The target is a START-like domain-containing protein from Bacteroidota.

Target sequence: MDRKKFKVEFLFRASPKIVYSFLSTPDNLTRWFCDDCNLVDGQFSFDWEGNEEIAFLLESQEDSYLRLQWEDFPDEYLEYKMSRSEVTAETILEITAFCDEDEVEEEKDFWATQMESLRRAMGG

Starting nanobody (VHH), numbered sequentially along the chain: EVQLVESGGGLVQPGRSLTLSCAASGFRFFKYRMGWYRQAPGKQRELVAAISHSSTKIADSVKGRFTISRDNAKNSIYLQMNSLRPEDTALYYCAARKPPRAIIYWGQGTQVTVSS

In silico complex, binder last:
């Protein structure tokens, strides 16, 4: 099955600075993304139910952009881009990720659920 | 439609070996991270071993005695348990997850009892 890159977008009232902090700092990541988190020398360690996942921070630009590479999928990445809507002043968060081509809609639904958790963690 | 079926459990004497198997169906096996968990009576469920595309993790309590392996052609994982001890007595569960999320699928479990 071919692996397909896909993108989804979400809007947040929080500023790009706040959104970036919730995507990039261990203390904030544990409020919505994972059970436990550490970041050492550009290497994230995420934990879900005792399962550790390693991701490398490939590139970042404060308040604007993050790209992570999963240790176990070195040809794929998870990317966050943040910008401000010129009309509403809301933060536009674009997520780029990979999945099997017949699972794209299920993965988009997963991210929608995750982004609701993020929204609640940031205070709505 | 998704199924994880464990097998290979049983009653064994201390010091003996046992191999557990988990056969998966109904999903794209090769893209999932797989694992074995166990739960002894009155205790919390704990991770025993996990295997992904490129790496394995073994719990400290069984390191050196247990190994995990994966056969993508057979959609199966295995837990080789050597030098079994009474404290290894538990219900052993197969589990599957697709990062970056928690476990999505659980098997029903296979009982391992280590007793004289």
């Amino acid at each position: 099955m071919d692996r397909k890159k896909f993108k989804v977008e979400f809007l947040f009232r929080a500023s790009p600075k706040i959104v970036y902090s919730f995507l990039s700092t261990p203390d904030n990541l544990t409020r919505w993304f994972c059970d436990d988190c550490n970041l050492v020398d550009g290497q994230f360690s995420f934990d879900w139910e005792g399962n550790e996942e390693i991701a490398f921070l490939l590139e970042s630009q404060e308040d604007s952009y993050l790209r992570l590479q999963w240790e176990d999928f070195p040809d794929e990445y998870l990317e966050y881009k943040m910008s401000r809507s010129e009309v509403t002043a809301e933060t536009i968060l674009e997520i780029t990720a990979f999945c099997d081509e017949d699972e794209v809609e299920e993965e988009k639904d997963f991210w929608a659920t995750q982004m609701e958790s993020l929204r609640r963690a940031m205070g709505g | 439609e998704v199924q994880l079926v464990e097998s290979g459990g049983g009653l064994v004497q201390p010091g003996r070996s046992l191999t557990l198997s988990c056969a998966a169906s109904g999903f794209r096996f090769f893209k999932y991270r797989m694992g074995w968990y166990r739960q002894a009576p009155g205790k919390q469920r704990e991770l025993v071993a996990a295997i992904s595309h490129s790496s394995t993790k073994i719990a400290d309590s069984v390191k050196g005695r247990f190994t995990i392996s994966r056969d993508n052609a057979k959609n199966s994982i295995y837990l080789q348990m050597n030098s079994l001890r009474p404290e290894d007595t538990a219900l052993y569960y197969c589990a599957a997850r697709k990062p970056p999320r928690a476990i999505i699928y659980w098997g029903q479990g296979t009982q391992v009892t280590v007793s004289s």

Every structure and binding outcome described here is computed, and none has been measured.

## Variant 1: Lys31Met

Lys31Met replaces a lysine in the binder's CDR1 that forms a salt bridge with target Asp100. The change is predicted to weaken binding, so the starting design remains the parent. The variant cannot be placed reliably on the target, which leaves its contacts unknown. Methionine has similar reach but no charge, and probably gives up the bridge without supplying anything in return.

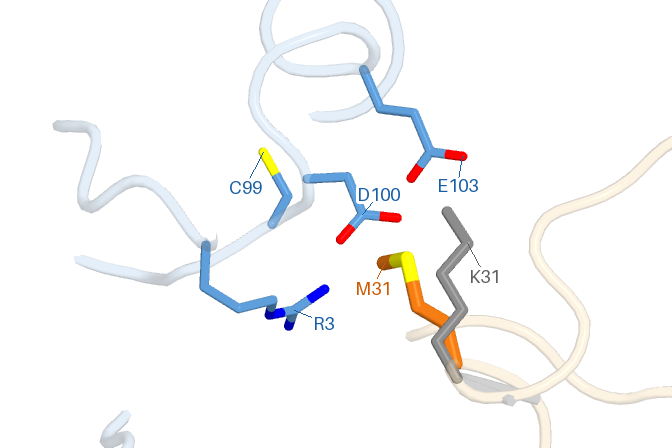
Lys31Met laid onto the parent's pose, with the old side chain gray, the new one orange, and target Arg3, Cys99, Asp100 and Glu103 blue. Each close-up shows one of several predicted models, with close polar atoms joined by dashes; the discussion ignores those that don't recur across predictions.

## Variant 2: Arg33Tyr and Arg101Pro

Arg33Tyr replaces a CDR1 arginine that pairs with target Glu53 and Asp72 and rests against Phe73. Arg101Pro replaces a CDR3 arginine that pairs with target Glu107 and touches Phe110.

The predicted effect is negative, and neither change is kept. No dependable pose emerges. Losing the salt bridges or constraining CDR3 with another proline could be responsible, but this variant cannot separate the two changes.

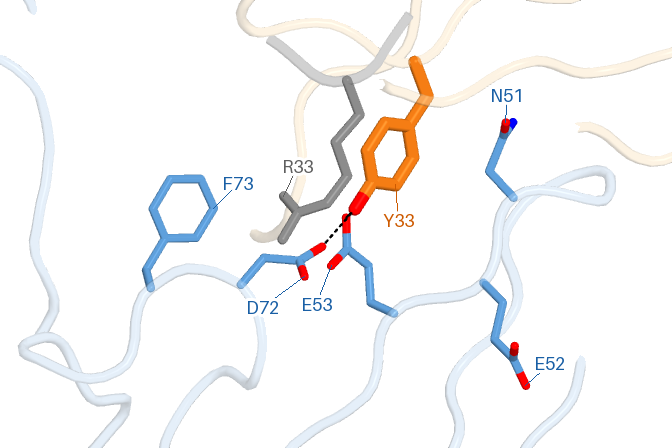
Arg33Tyr beside target Asn51, Glu53, Asp72 and Phe73.

## Variant 3: Arg28Thr and Arg33Tyr

Arg33Tyr, at the site facing target Glu53, Asp72 and Phe73, now comes with Arg28Thr. The parent's Arg28, also in CDR1, touches target Met1 and forms salt bridges with Asp100 and Asp102.

This pair is predicted to improve binding and becomes the parent. Thr28 hydrogen-bonds to target Asp100 and the Met1 backbone, and touches Arg3. Tyr33 keeps the arginine's neighbours and hydrogen-bonds to target Asp72. The pose also shifts, bringing binder Lys31 into salt bridges with target Asp75 and Glu76. The benefit may come from this reseating of CDR1, and neither change can take sole credit.

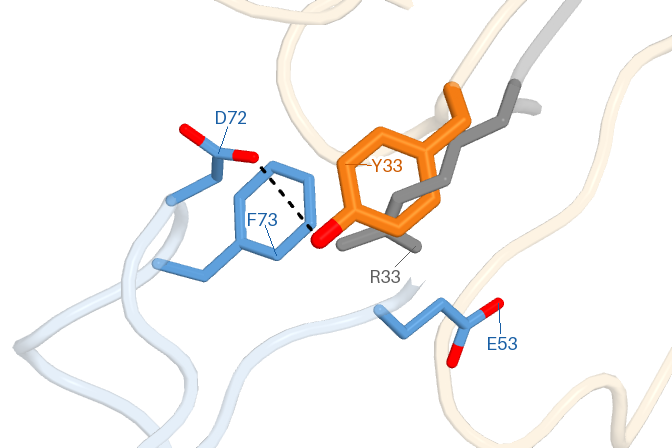
Arg33Tyr with target Glu53, Asp72 and Phe73.

## Variant 4: Lys31Trp and Ile103His

Lys31Trp puts a bulky ring where lysine touches target Arg3 and pairs with Asp75 and Glu76. Ile103His alters a CDR3 residue lying against target Glu103 and Glu107.

The variant comes out far behind in the prediction and is dropped. Its placement is too uncertain to read contacts from. Tryptophan may be too large for the site, though the histidine could also be at fault.

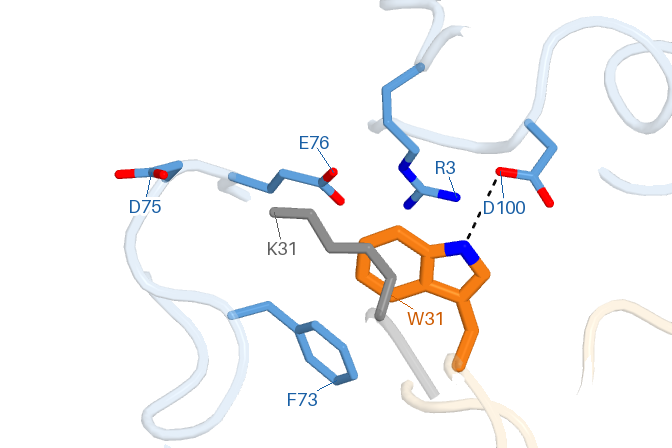
Lys31Trp among target Arg3, Phe73, Asp75 and Glu76.

## Variant 5: Arg101His and Ala102Arg

Arg101His and Ala102Arg effectively move an arginine one step along CDR3. In the parent's pose, Arg101 lies against target Trp48 and Ala102 against target Phe110.

Together they are predicted to boost binding, and both are carried forward. His101 hydrogen-bonds to target Glu107 and contacts Phe110. Arg102 reaches target Asp35 for a salt bridge while lying along Trp48 and Glu49. A plausible reading is that the positive charge now has an acidic partner, although neither change is tested alone.

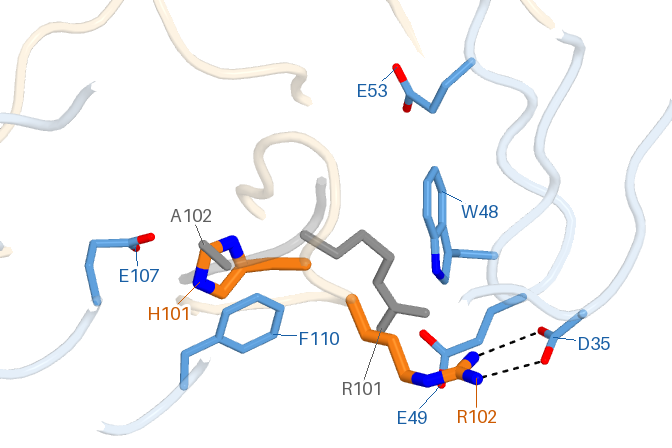
Arg101His and Ala102Arg with target Asp35, Trp48, Glu49, Glu107 and Phe110.

## Variant 6: Lys31Asp and Arg102Asn

Lys31Asp reverses the charge of a residue that pairs with target Asp75 and Glu76 and sits against Arg3 and Phe73. Arg102Asn shortens and neutralizes the partner of target Asp35.

The combination is predicted to impair binding severely, so the parent stays. There is no trustworthy pose to inspect. Aspartate would likely be repelled by the nearby acids, and asparagine cannot form a salt bridge, so either change or both could matter.

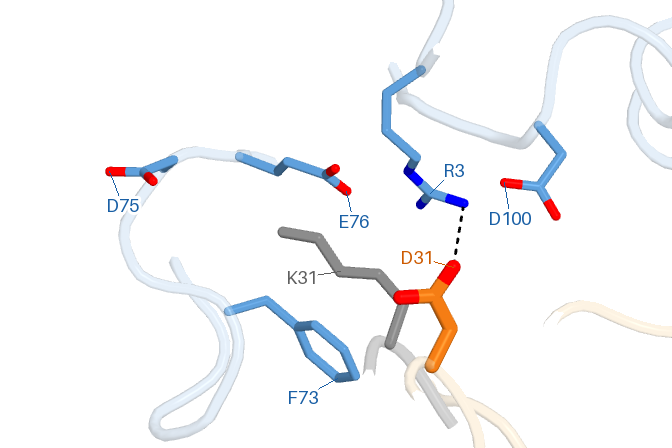
Lys31Asp near target Arg3, Phe73, Asp75 and Glu76.

## Variant 7: Pro100Gln and Arg102Ser

Pro100Gln changes the CDR3 proline nestled among target Phe33, Trp48, Trp70, Phe110 and Trp111. Arg102Ser removes the arginine contacting target Asp35, Trp48 and Glu49.

Predicted binding is essentially unchanged, and the parent is retained. Gln100 keeps target Trp48 and Trp70 from that aromatic cluster and adds hydrogen bonds to Glu53, while Ser102 touches only target Glu49. The new polar contacts may offset the lost packing. The bridge to target Asp35 appears dispensable, at least in this combination.

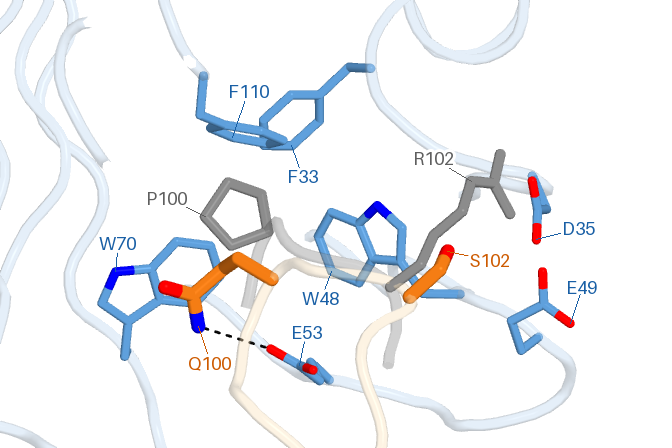
Pro100Gln and Arg102Ser with target Asp35, Trp48, Glu49, Glu53 and Trp70.

## Variant 8: Tyr33Ile and Pro99Ile

Tyr33Ile removes a side chain that hydrogen-bonds to target Glu53 and Asp72 and leans on Phe73. Pro99Ile changes a CDR3 residue touching target Glu53, Trp70 and Phe73.

The predicted effect is strongly negative, and both are discarded. Ile99 keeps the proline's partners, but Ile33 only grazes target Asp72 and Phe73. That points to position 33 as the likelier cause, since isoleucine is shorter than tyrosine and its side chain cannot hydrogen-bond to the acids.

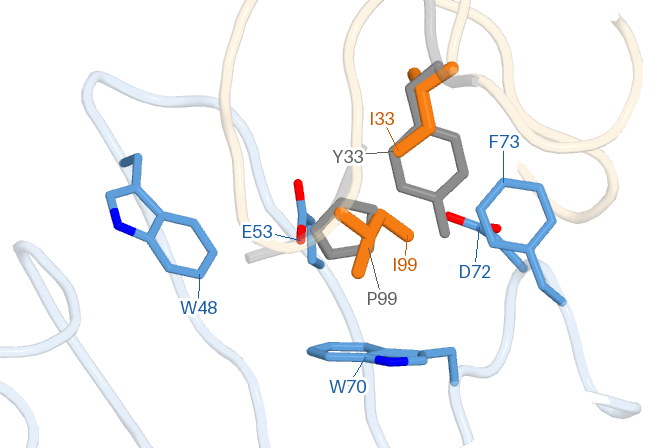
Tyr33Ile and Pro99Ile with target Glu53, Trp70, Asp72 and Phe73.

## Variant 9: Ser54Arg

Ser54Arg lengthens a CDR2 residue that makes only glancing contact with target Asp72. The variant comes out level in the prediction and is not adopted. Arg54 does form a salt bridge with target Asp72, but the cost of desolvating and ordering a long side chain may cancel the gain.

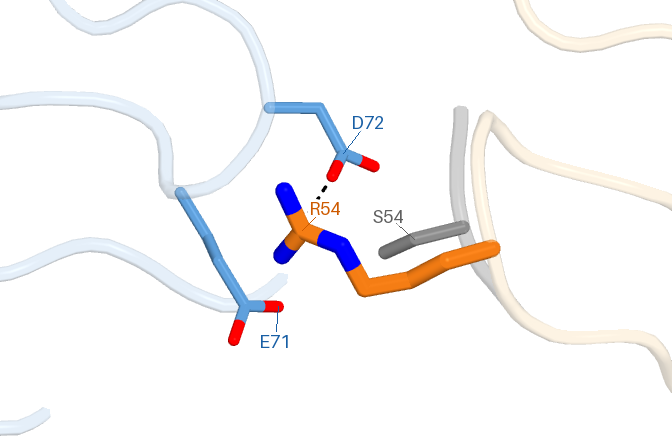
Ser54Arg next to target Glu71 and Asp72.

## Variant 10: Phe30Ser and Pro99Ile

Phe30Ser removes a CDR1 ring that just brushes target Phe73. Pro99Ile again replaces the proline against target Glu53, Trp70 and Phe73.

The predicted effect is neutral, leaving the parent in place. Both new residues keep much the same contacts as the old ones. Isoleucine therefore seems tolerated at 99, which supports Tyr33Ile as the main problem in variant 8.

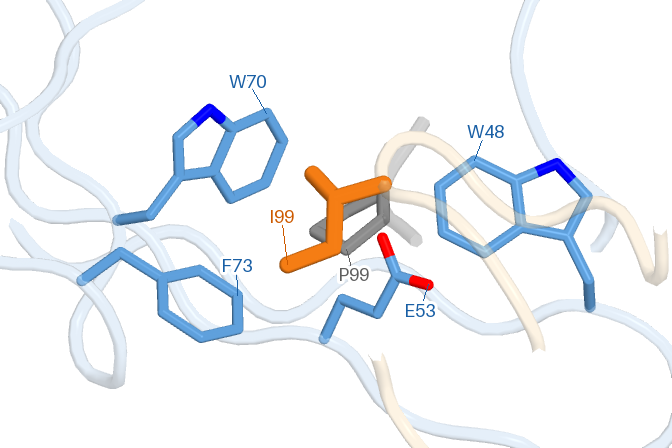
Pro99Ile with target Trp48, Glu53, Trp70 and Phe73.

## Variant 11: Lys31Tyr

Lys31Tyr is the only change here. The parent's lysine pairs with target Asp75 and Glu76 and touches Phe73, while sitting close to the positive charge of target Arg3.

Tyrosine is predicted to strengthen binding, and this variant becomes the parent. Tyr31 gives up the salt bridges and lies against target Arg3 and Phe73. Nearby, binder Phe30 settles onto target Phe73, and the backbone of binder Ser54 hydrogen-bonds to target Asp72.

The likely explanation is that a neutral ring removes the like-charge repulsion and offers a flat face that suits both arginine and phenylalanine. Losing the charge is probably not sufficient, given the result with methionine, although that was tried before the pose shifted.

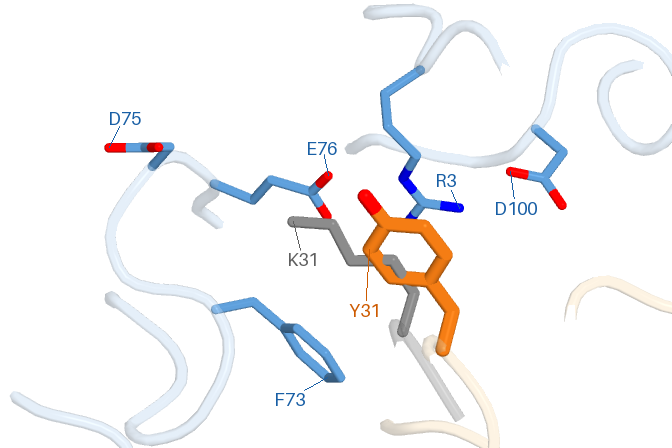
Lys31Tyr among target Arg3, Phe73, Asp75 and Glu76.

## Variant 12: Tyr33His and Pro100Ile

Tyr33His swaps the ring that contacts target Glu53, Asp72 and Phe73 for a smaller one. Pro100Ile replaces the proline in the target's aromatic cluster.

Binding is predicted to stay about the same, and neither change is kept. His33 hydrogen-bonds to target Glu53 and Asp72 and still meets Phe73, while Ile100 touches the same aromatics as proline. Each seems to preserve the relevant chemistry: a hydrogen-bonding ring at 33 and a nonpolar surface at 100.

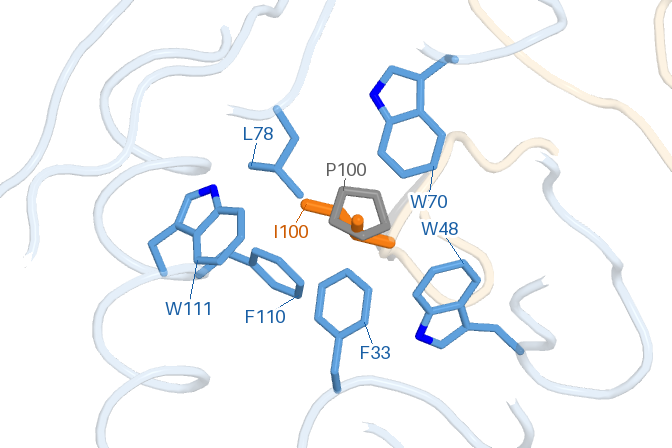
Pro100Ile with target Phe33, Trp48, Trp70, Phe110 and Trp111.

## Variant 13: Ser54Lys and Lys57Thr

Ser54Lys and Lys57Thr both fall in CDR2. In this parent, Ser54 hydrogen-bonds to target Asp72, and binder Lys57 to the backbone of target Gly50.

The prediction shows no real difference, so the parent stands. Lys54 makes only faint contact with target Asp72, and Thr57 has no consistent partner. The lost hydrogen bonds apparently contribute little, perhaps because water replaces them easily.

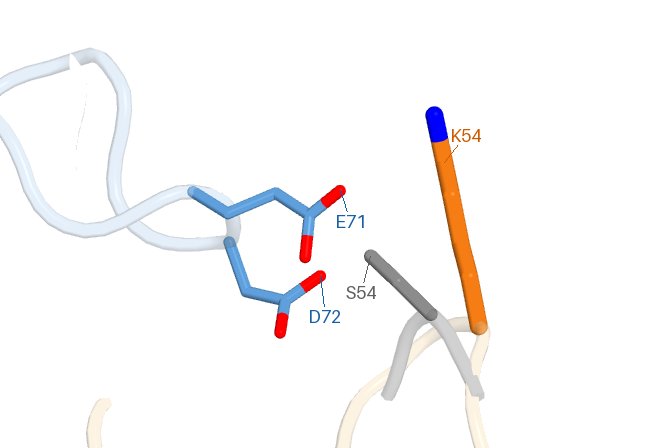
Ser54Lys beside target Glu71 and Asp72.

## Variant 14: Pro99Ile and His101Ile

Pro99Ile and His101Ile put two branched hydrophobic residues into CDR3. Here the parent's Pro99 rests on target Trp70 and Phe73, and its His101 only skims target Trp48.

The pair is predicted to diminish binding and is set aside. Ile99 contacts target Glu53 and Trp70. Binder Ile101 and Ile103 now touch target Phe110, while binder Pro100 loses it. The loop may sit less well in the aromatic cluster, but the contacts do not clearly explain the result. The earlier tolerance of Pro99Ile casts some suspicion on His101Ile or the combination.

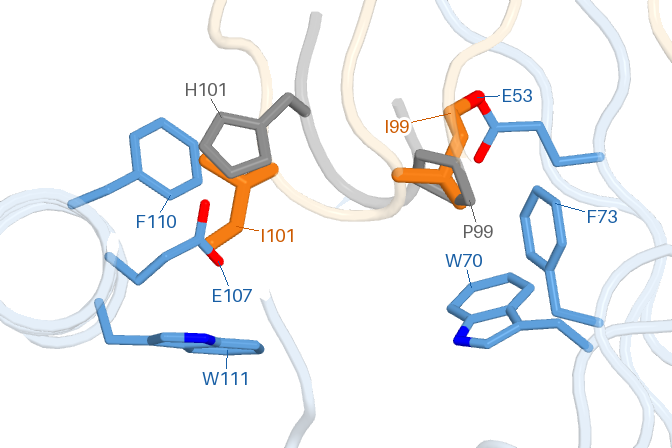
Pro99Ile and His101Ile with target Glu53, Trp70, Phe73 and Phe110.

## Variant 15: Pro100Leu

Pro100Leu places a larger aliphatic side chain where proline meets target Phe33, Trp48, Trp70, Phe110 and Trp111. It ties with the parent in the prediction and is not carried forward. Leu100 trades target Trp48 for Leu78, and its backbone hydrogen-bonds to target Glu53. The cluster seems to accept several shapes without rewarding extra bulk.

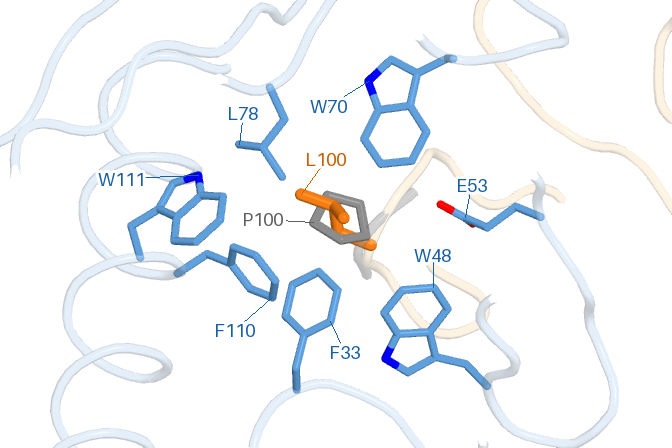
Pro100Leu with target Phe33, Trp48, Glu53, Trp70, Leu78, Phe110 and Trp111.

## Variant 16: Tyr31Val

Tyr31Val exchanges the ring lying against target Arg3 and Phe73 for a short, branched side chain. It is predicted to weaken binding greatly, so tyrosine stays. The prediction settles on no reliable arrangement of the complex. Valine probably lacks the reach and flat surface to engage those residues, and cannot make lysine's salt bridges either.

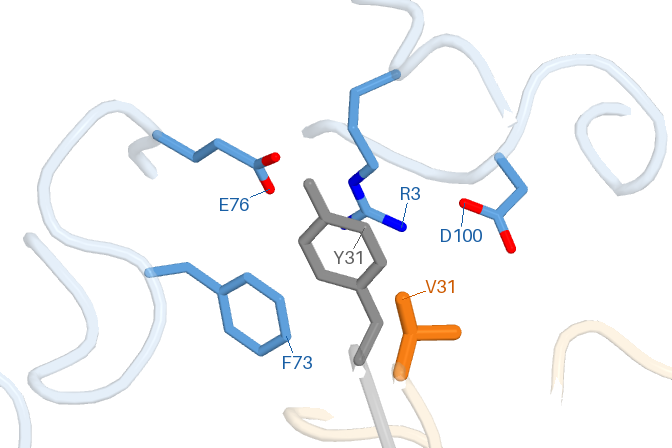
Tyr31Val near target Arg3, Phe73, Glu76 and Asp100.

## The resulting design and what the target favors

The best design is variant 11, which carries Arg28Thr, Lys31Tyr, Arg33Tyr, Arg101His and Ala102Arg. It comes out far ahead of the starting nanobody in the prediction, with a confidently modelled interface.

Final sequence: EVQLVESGGGLVQPGRSLTLSCAASGFTFFYYYMGWYRQAPGKQRELVAAISHSSTKIADSVKGRFTISRDNAKNSIYLQMNSLRPEDTALYYCAARKPPHRIIYWGQGTQVTVSS

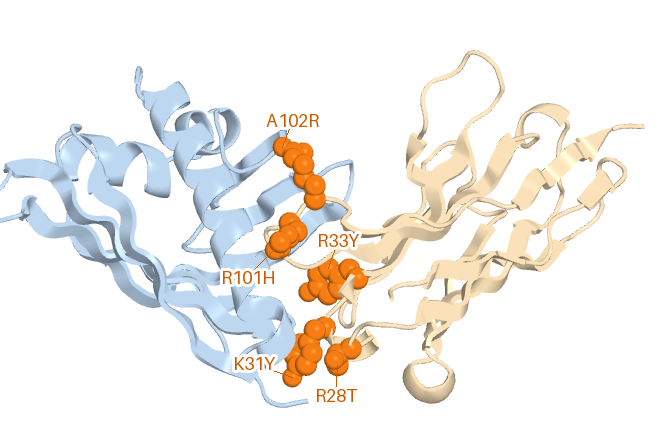
The whole final complex, with the target pale blue, the binder pale orange and the side chains that differ from the start as orange spheres.

The predictions favor a CDR1 with polar rings at binder positions 31 and 33. Tyrosine at 31, against target Arg3 and Phe73, is the only improvement traced to a single change. At 33, tyrosine or histidine can both touch target Phe73 and hydrogen-bond to Asp72. Binder Thr28 adds a hydrogen bond to target Asp100.

In CDR3, binder Pro99 and Pro100 meet the target's aromatic residues. Isoleucine appears acceptable at either position, as does leucine at 100, and even glutamine holds level there alongside Arg102Ser. Binder Lys98 pairs with target Glu103 and Glu107 but is never varied. Binder His101 and Arg102 are favored as a pair, though neither is a firm contact in the final model. CDR2 positions 54 and 57 look permissive.

The predictions argue against methionine or valine at 31 and, less directly because they come with other changes, against tryptophan or aspartate at 31, isoleucine at 33, and proline or isoleucine at 101. Although this target surface is acidic, an extra salt bridge does not necessarily improve predicted binding, and well-fitted rings around target Phe73 appear to matter more.